# Designing a minibinder for Psb28

The target is Psb28, a photosystem II reaction center protein from the red alga Cyanidioschyzon merolae. Its binding site combines a beta strand, a helical face and nearby loops.

Target sequence: MASIQFIQGVDEDIIPTVRLTRSRDGQTGTAVFRFVQPKLLQQQGEITGMYMIDEEGEIVTREVQAKFVNGQPQIIEALYVMKNAQAWERFMRFMNRYAEAKGLSFQRS

Starting binder, 82 residues: MRRQKIKSAKVLMKVLERREVGGRTLYLFGFSINMQPESNSGYEEYEWLFLNVLMSRELAERLRALGPKRRAEKVIEIHEQQ

Modelled complex:
């Protein structure tokens, strides 16, 4: 089942927004994930990456940073860079699986 | 915020729960909206949103009759008002 984890073995239940950019020739792309108040901010564990996990395996990005609102970490943003068309196509398969597995669920406000 | 016109969209929709509000039956829906705004850059841009929206069955039926572009626009509008 498709999931996102910041701490290995622990599914992130906050559902992100995702913004995507793809070059017109399809050879590069980026995805920016934005999680509002994810539970990992309450645990303060060391975060070294974001894991996108499905039946094909893992996609990992290490470009993860906290964003602060009123001096408190309220948002996690992750950037995933796709350097070729195969990476984009693999990512899109993950996102479609994630949308069906998690994205249509009840979301904490 | 919403200055971009939507060029295309793919919308998934699922009933999550039924709620009684003020004597009316409403439904909480989960939406997955993958949309491409109209763009004048050298890149294709997409936004993938996951929203929960409370609405009547009648409104949900009207939304399902729209094309995916207009459905996405309307869902976002309703969500912003809630």
């Amino acid at each position: 089942m498709a999931s996102i984890q910041f701490i290995q073995g622990v599914d992130e239940d906050i559902i992100p927004t995702v913004r995507l950019t793809r070059s017109r020739d399809g050879q590069t792309g980026t995805a920016v994930f934005r999680f509002v108040q994810p539970k990992l901010l309450q645990q303060q564990g060391e975060i070294t990456g974001m894991y996108m996990i499905d039946e094909e395996g893992e996609i990992v990005t290490r470009e993860v940073q906290a964003k602060f609102v009123n001096g408190q970490p309220q948002i996690i943003e992750a950037l995933y860079v796709m350097k070729n068309a195969q990476a984009w196509e693999r990512f899109m398969r993950f996102m479609n699986r994630y949308a069906e597995a998690k994205g249509l669920s009840f979301q904490r406000s | 915020m919403r200055r971009q016109k939507i060029k295309s969209a793919k919308v998934l929709m699922k009933v999550l729960e039924r709620r009684e509000v003020g004597g009316r039956t409403l439904y909480l829906f989960g939406f997955s909206i993958n949309m491409q705004p109209e763009s004048n850059s050298g890149y294709e841009e997409y936004e993938w949103l996951f929203l929960n929206v409370l609405m009547s069955r009648e409104l949900a039926e009207r939304l399902r009759a729209l094309g995916p572009k207009r459905r996405a626009e309307k869902v976002i509008e309703i969500h912003e008002q809630q």

Every structure and binding outcome here comes from computation, with nothing measured. Each trial mutates the working design, the best binder so far.

## The binder's third strand and its surroundings

Trial 1. Is the Trp48Leu variant predicted to bind more tightly or more loosely than the starting design?

Prediction: Far more loosely, so it is dropped. Binder Trp48, on the third strand, pairs its backbone with target Val18 and rests against the target's helical Met92, Met95 and Asn96. With leucine, no reliable complex emerges. The smaller side chain probably cannot cover that surface.

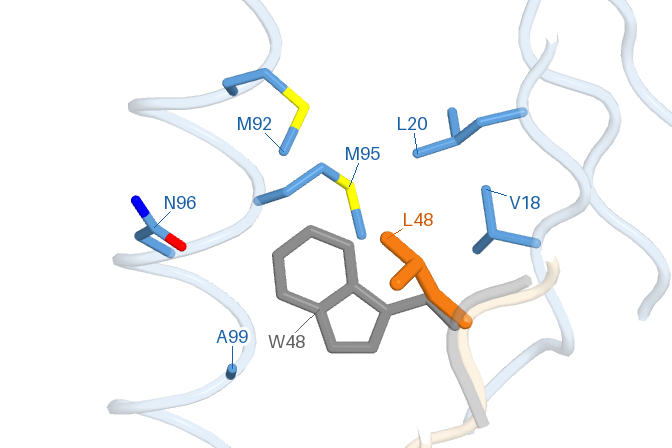
Trp48Leu, with the old side chain gray, the new one orange, and target residues including Val18, Met92 and Met95 blue. Throughout, dashed lines are the polar contacts of just the one model drawn; the description keeps to bonds found in a majority of the models.

Trial 2. Does modelled binding survive Tyr43Asp and Arg57Glu intact?

Prediction: No, it weakens sharply, and neither mutation is kept. Binder Tyr43, in a loop, leans on target Thr21, while the binder's helical Arg57 has no consistent target partner. The variant cannot be placed reliably, and the responsible mutation is unclear.

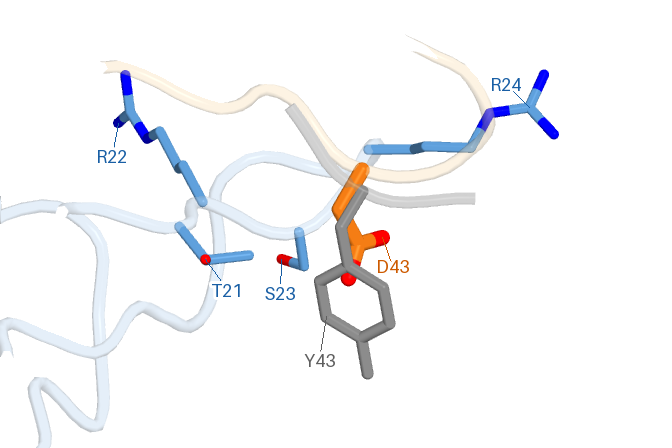
Tyr43Asp with target Thr21 through Arg24.

Trial 3. Could Lys14Leu, Leu16Ile and Gly42Asp boost predicted binding?

Prediction: No, they likely reduce it greatly, so the starting design stays. On the binder's first strand, Lys14 meets target Leu104, and Leu16 meets target Leu104, Ser105 and Phe106. Binder loop residue Gly42 grazes target Arg24. The variant's position is too uncertain to show which change matters.

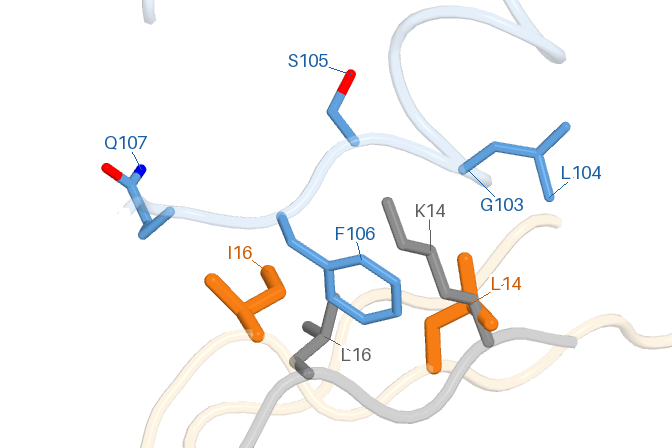
Leu16Ile and Lys14Leu with target Gly103 through Gln107.

Trial 4. How do Met13His, Tyr46Val and Phe50Ile affect the computed favourability of binding?

Prediction: It goes up, and this becomes the working design. Binder position 46 trades target Leu20 and Trp88 for Arg19. Binder Phe50 contacts target residues including Ile15, Met95 and Tyr98, whereas Ile50 lies against target Val18 and pairs with its backbone. Binder position 13 loses a faint contact with target Leu104.

The binder shifts: its Trp48 now pairs with target Leu20, its Lys10 and Leu12 replace Leu16 and Leu28 against target Phe106, and its Lys14 bonds to target Lys102. This new strand alignment may explain the gain, though no single mutation can be credited.

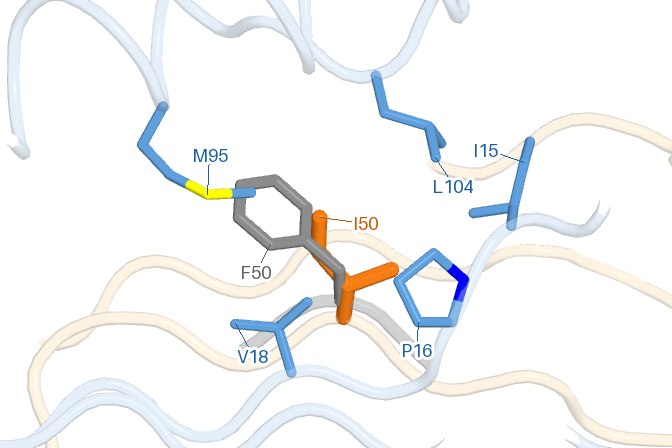
Phe50Ile with target Ile15, Val18 and Met95, the old binder laid onto the new pose.

## The target's strand and nearby loops

Trial 5. What is the computed verdict on Lys14Tyr and His79Tyr: tighter, looser or the same?

Prediction: Much looser, and both are discarded. Binder Lys14 hydrogen-bonds to the backbone of target Lys102, while the binder's helical His79 only brushes target Thr17. The variant has no dependable placement. Losing a flexible, positively charged hydrogen-bond donor may contribute.

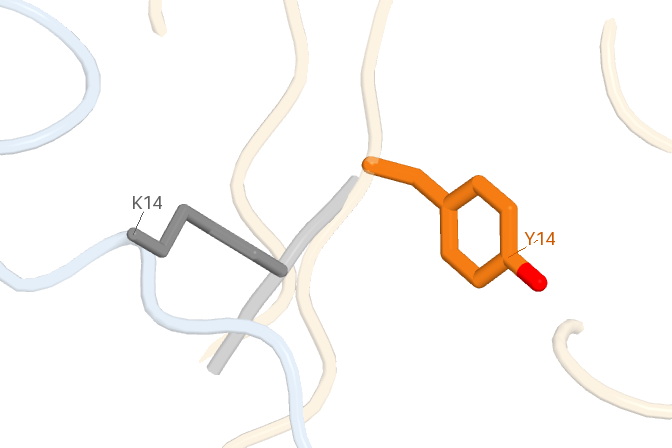
Lys14Tyr, with the old binder laid onto the new pose.

Trial 6. Do Trp48Leu, Ile50Tyr and Leu51Asn make the modelled binder less effective?

Prediction: Yes, far less, so the working design stands. The binder shifts, and its Leu48 loses tryptophan's contacts with target Leu20 and the helix. Binder position 50 exchanges pairing with target Val18 for contact with Thr17, while binder position 51 moves from skimming target Thr17 to meeting Ile15. The loss echoes trial 1, though all three mutations may contribute.

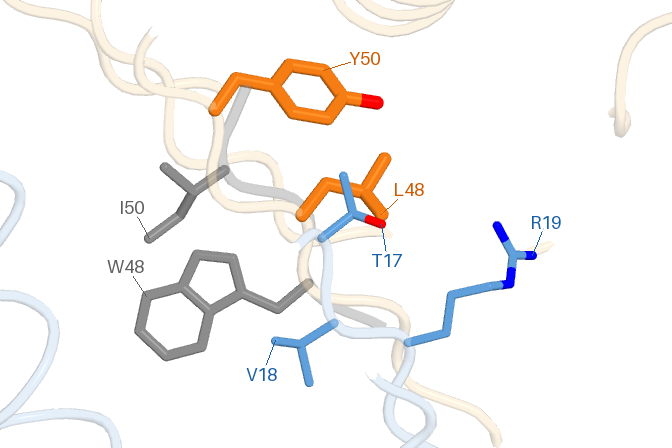
Trp48Leu and Ile50Tyr with target Thr17 through Arg19, the old binder laid onto the new pose.

Trial 7. Is the Asn52Leu variant expected to bind more tightly or more loosely than the working design?

Prediction: More tightly, and it is carried forward. Binder Asn52, on the third strand, only skims target Ile15, Pro16 and Thr17. Leucine settles against target Ile15 and Thr17, probably because a nonpolar side chain better matches isoleucine and the methyl group of threonine.

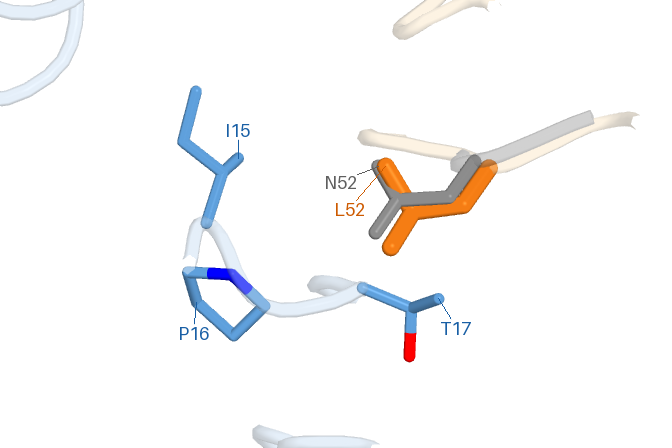
Asn52Leu with target Ile15, Pro16 and Thr17.

Trial 8. Does predicted binding survive Val11Met and Ser32Trp intact?

Prediction: No, it weakens greatly, and both are dropped. Binder Ser32, on the second strand, bonds to the backbone of target Leu104 and touches Phe106, which binder Val11 hardly reaches. No trustworthy complex emerges. Rigid, bulky tryptophan may crowd the target loop, but it is not tested alone.

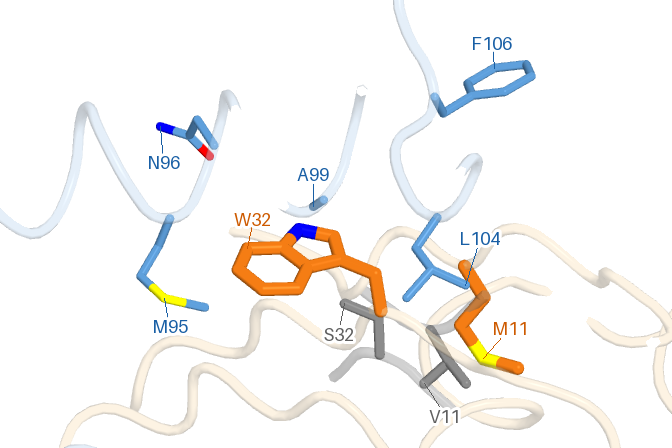
Ser32Trp and Val11Met with target Ala99, Leu104 and Phe106.

Trial 9. Could Tyr43Ser, Val46Tyr and Trp48Val strengthen modelled binding?

Prediction: No, they likely weaken it severely, and none is kept. Binder Tyr43 grazes target Arg24, binder Val46 meets target Arg19, and binder Trp48 spans target Leu20 and the helix. The variant's placement is uncertain. Given trial 1, losing the aromatic ring at 48 is a plausible cause.

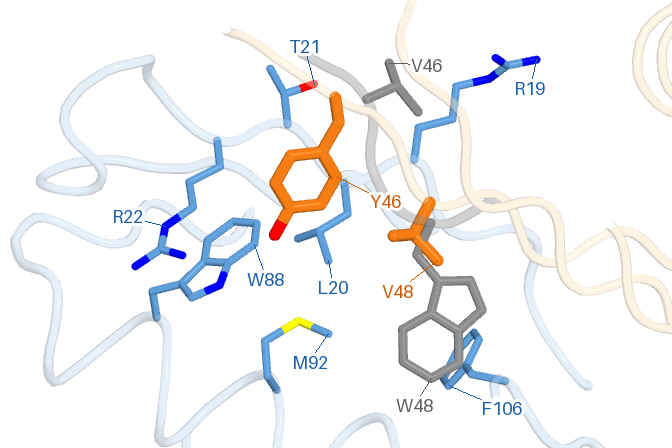
Trp48Val and Val46Tyr with target Arg19, Leu20, Trp88 and Met92.

## The target's Phe106 loop and the binder's sheet

Trial 10. How does Leu12Arg affect the computed favourability of binding?

Prediction: It falls steeply, so leucine stays. Binder Leu12 rests on target Leu104 and Phe106. Arginine keeps both contacts and adds a hydrogen bond to target Leu104's backbone, and salt bridges to target Arg22 appear elsewhere. However, binder Lys14 and Ser32 lose their hydrogen bonds to the target. A long, charged side chain may unsettle this nonpolar patch despite the new bonds.

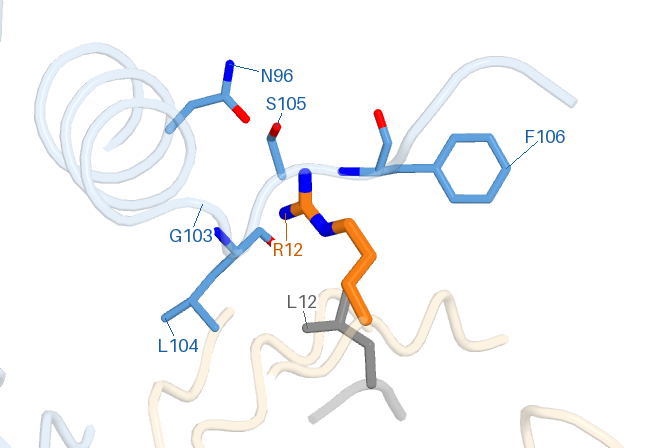
Leu12Arg with target Leu104, Ser105 and Phe106.

Trial 11. What is the modelled verdict on Lys10Thr: tighter, looser or the same?

Prediction: Far looser, so lysine stays. Binder Lys10 lies against target Phe106, whereas threonine merely brushes target Arg108. Binder Leu12, Ser32 and Asn34 also lose target Phe106, suggesting that lysine's long hydrocarbon stem helps enclose the ring.

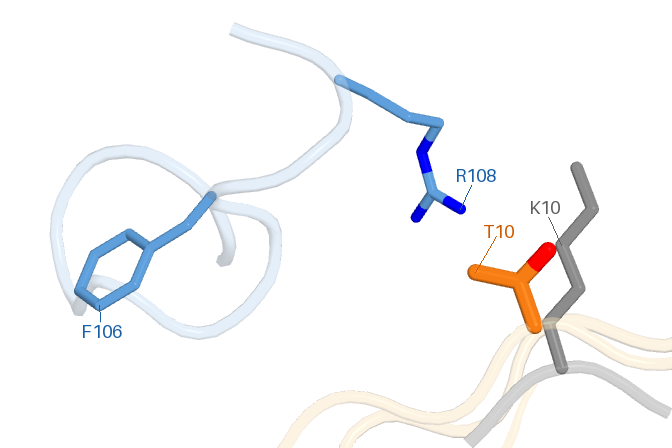
Lys10Thr with target Phe106 and Arg108.

Trial 12. Are Ser39Thr, Val46Leu and Leu49Ala expected to make the binder less effective?

Prediction: Yes, much less, and all are discarded. Binder Val46 and Leu49 both contact target Arg19, while binder loop residue Ser39 grazes target Arg24. The variant lacks a reliable placement. Disturbed packing around target Arg19 is one possible reason.

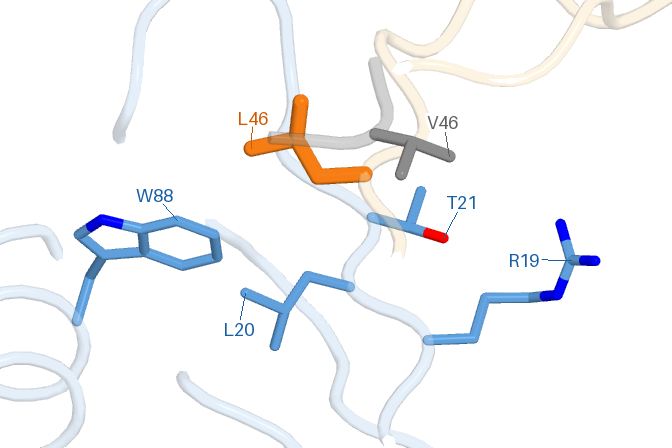
Val46Leu with target Arg19, Leu20, Thr21 and Trp88.

Trial 13. With Leu12Asn, Ser32Met and Trp48Phe, is predicted binding tighter or looser?

Prediction: Neither; it is about level, and the working design is retained. Binder Asn12 keeps target Phe106 and bonds to the backbone of target Leu104 and Ser105. Binder Met32 loses serine's hydrogen bond but reaches target Ala99. Binder Phe48 covers less of the helix than tryptophan, yet keeps target Leu20 and Met95 and adds Val18. These gains and losses may balance, helped by new hydrogen bonds to target Thr21 and Arg24.

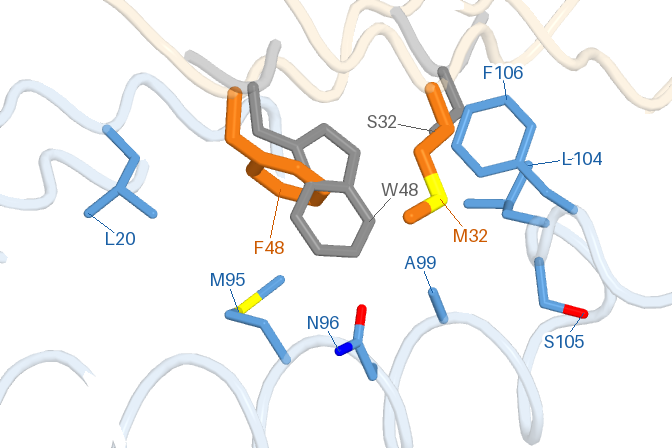
Trp48Phe and Ser32Met with target Leu20, Met95, Ala99 and Leu104.

Trial 14. Does computed binding survive Leu12Lys, Ser39Thr and Ile50Phe intact?

Prediction: No, it weakens sharply, and none is kept. Binder Leu12 contacts target Leu104 and Phe106, binder Ile50 contacts target Val18 and Leu104, and binder Ser39 skims target Arg24. No dependable complex emerges. Positive charge at 12, as in trial 10, or extra bulk at 50 could be responsible.

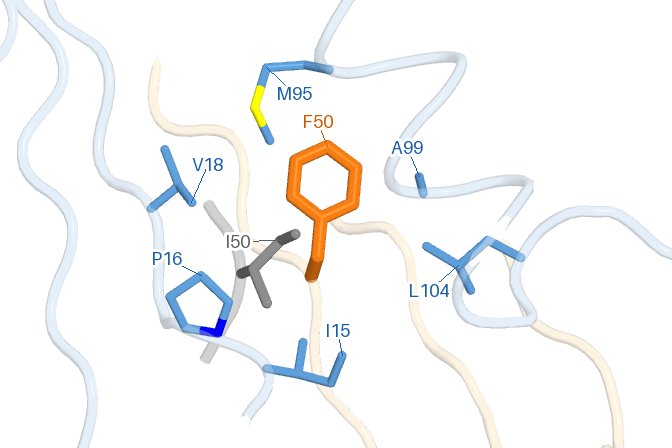
Ile50Phe with target Val18, Met95 and Leu104.

Trial 15. Could Lys14Arg and Tyr43Asp boost predicted binding?

Prediction: Yes, they likely do, and both are kept. Binder Arg14 preserves the hydrogen bond to target Lys102's backbone and rests on target Lys102 and Gly103 instead of Leu104. Binder Asp43 pairs backbones with target Arg24, which tyrosine only grazes, and their opposite charges may help. Neither mutation is isolated, and Tyr43Asp also appears in the loss of trial 2, in a different background.

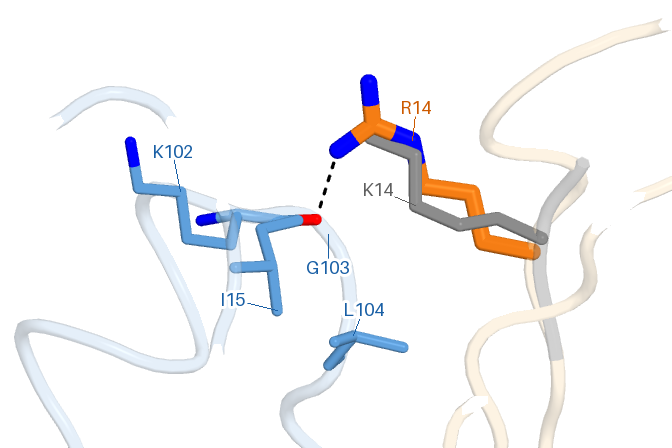
Lys14Arg with target Lys102, Gly103 and Leu104.

## The whole interface

The best design carries Met13His, Lys14Arg, Tyr43Asp, Tyr46Val, Phe50Ile and Asn52Leu. It is predicted to bind far better than the start, with a confidently modelled interface.

Final sequence: MRRQKIKSAKVLHRVLERREVGGRTLYLFGFSINMQPESNSGDEEVEWLILLVLMSRELAERLRALGPKRRAEKVIEIHEQQ

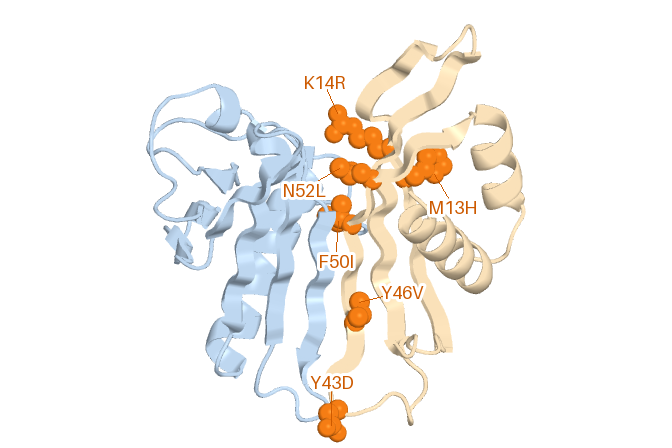
The final complex, with the target pale blue, the binder pale orange and side chains that differ from the start as orange spheres.

The predictions favor a binder strand and loop whose backbone pairs with target Val18, Leu20, Arg22 and Arg24. Binder position 48 wants an aromatic ring against the target helix: tryptophan, or possibly phenylalanine with accompanying changes. Aliphatic side chains suit its neighbours: binder Val46 and Leu49 on target Arg19, binder Ile50 on target Val18, and binder Leu52 on target Ile15 and Thr17.

They also favor enclosing target Phe106 with binder Lys10, Leu12, Ser32 and Asn34, and offering the backbone of target Lys102 a long donor, arginine or lysine, from binder position 14.

On the binder, the clearest things to avoid are leucine at 48, arginine at 12 and threonine at 10. In the final strand alignment, aromatic residues at 14, 32, 46 and 50 also look unfavourable, though each is tested only alongside other mutations.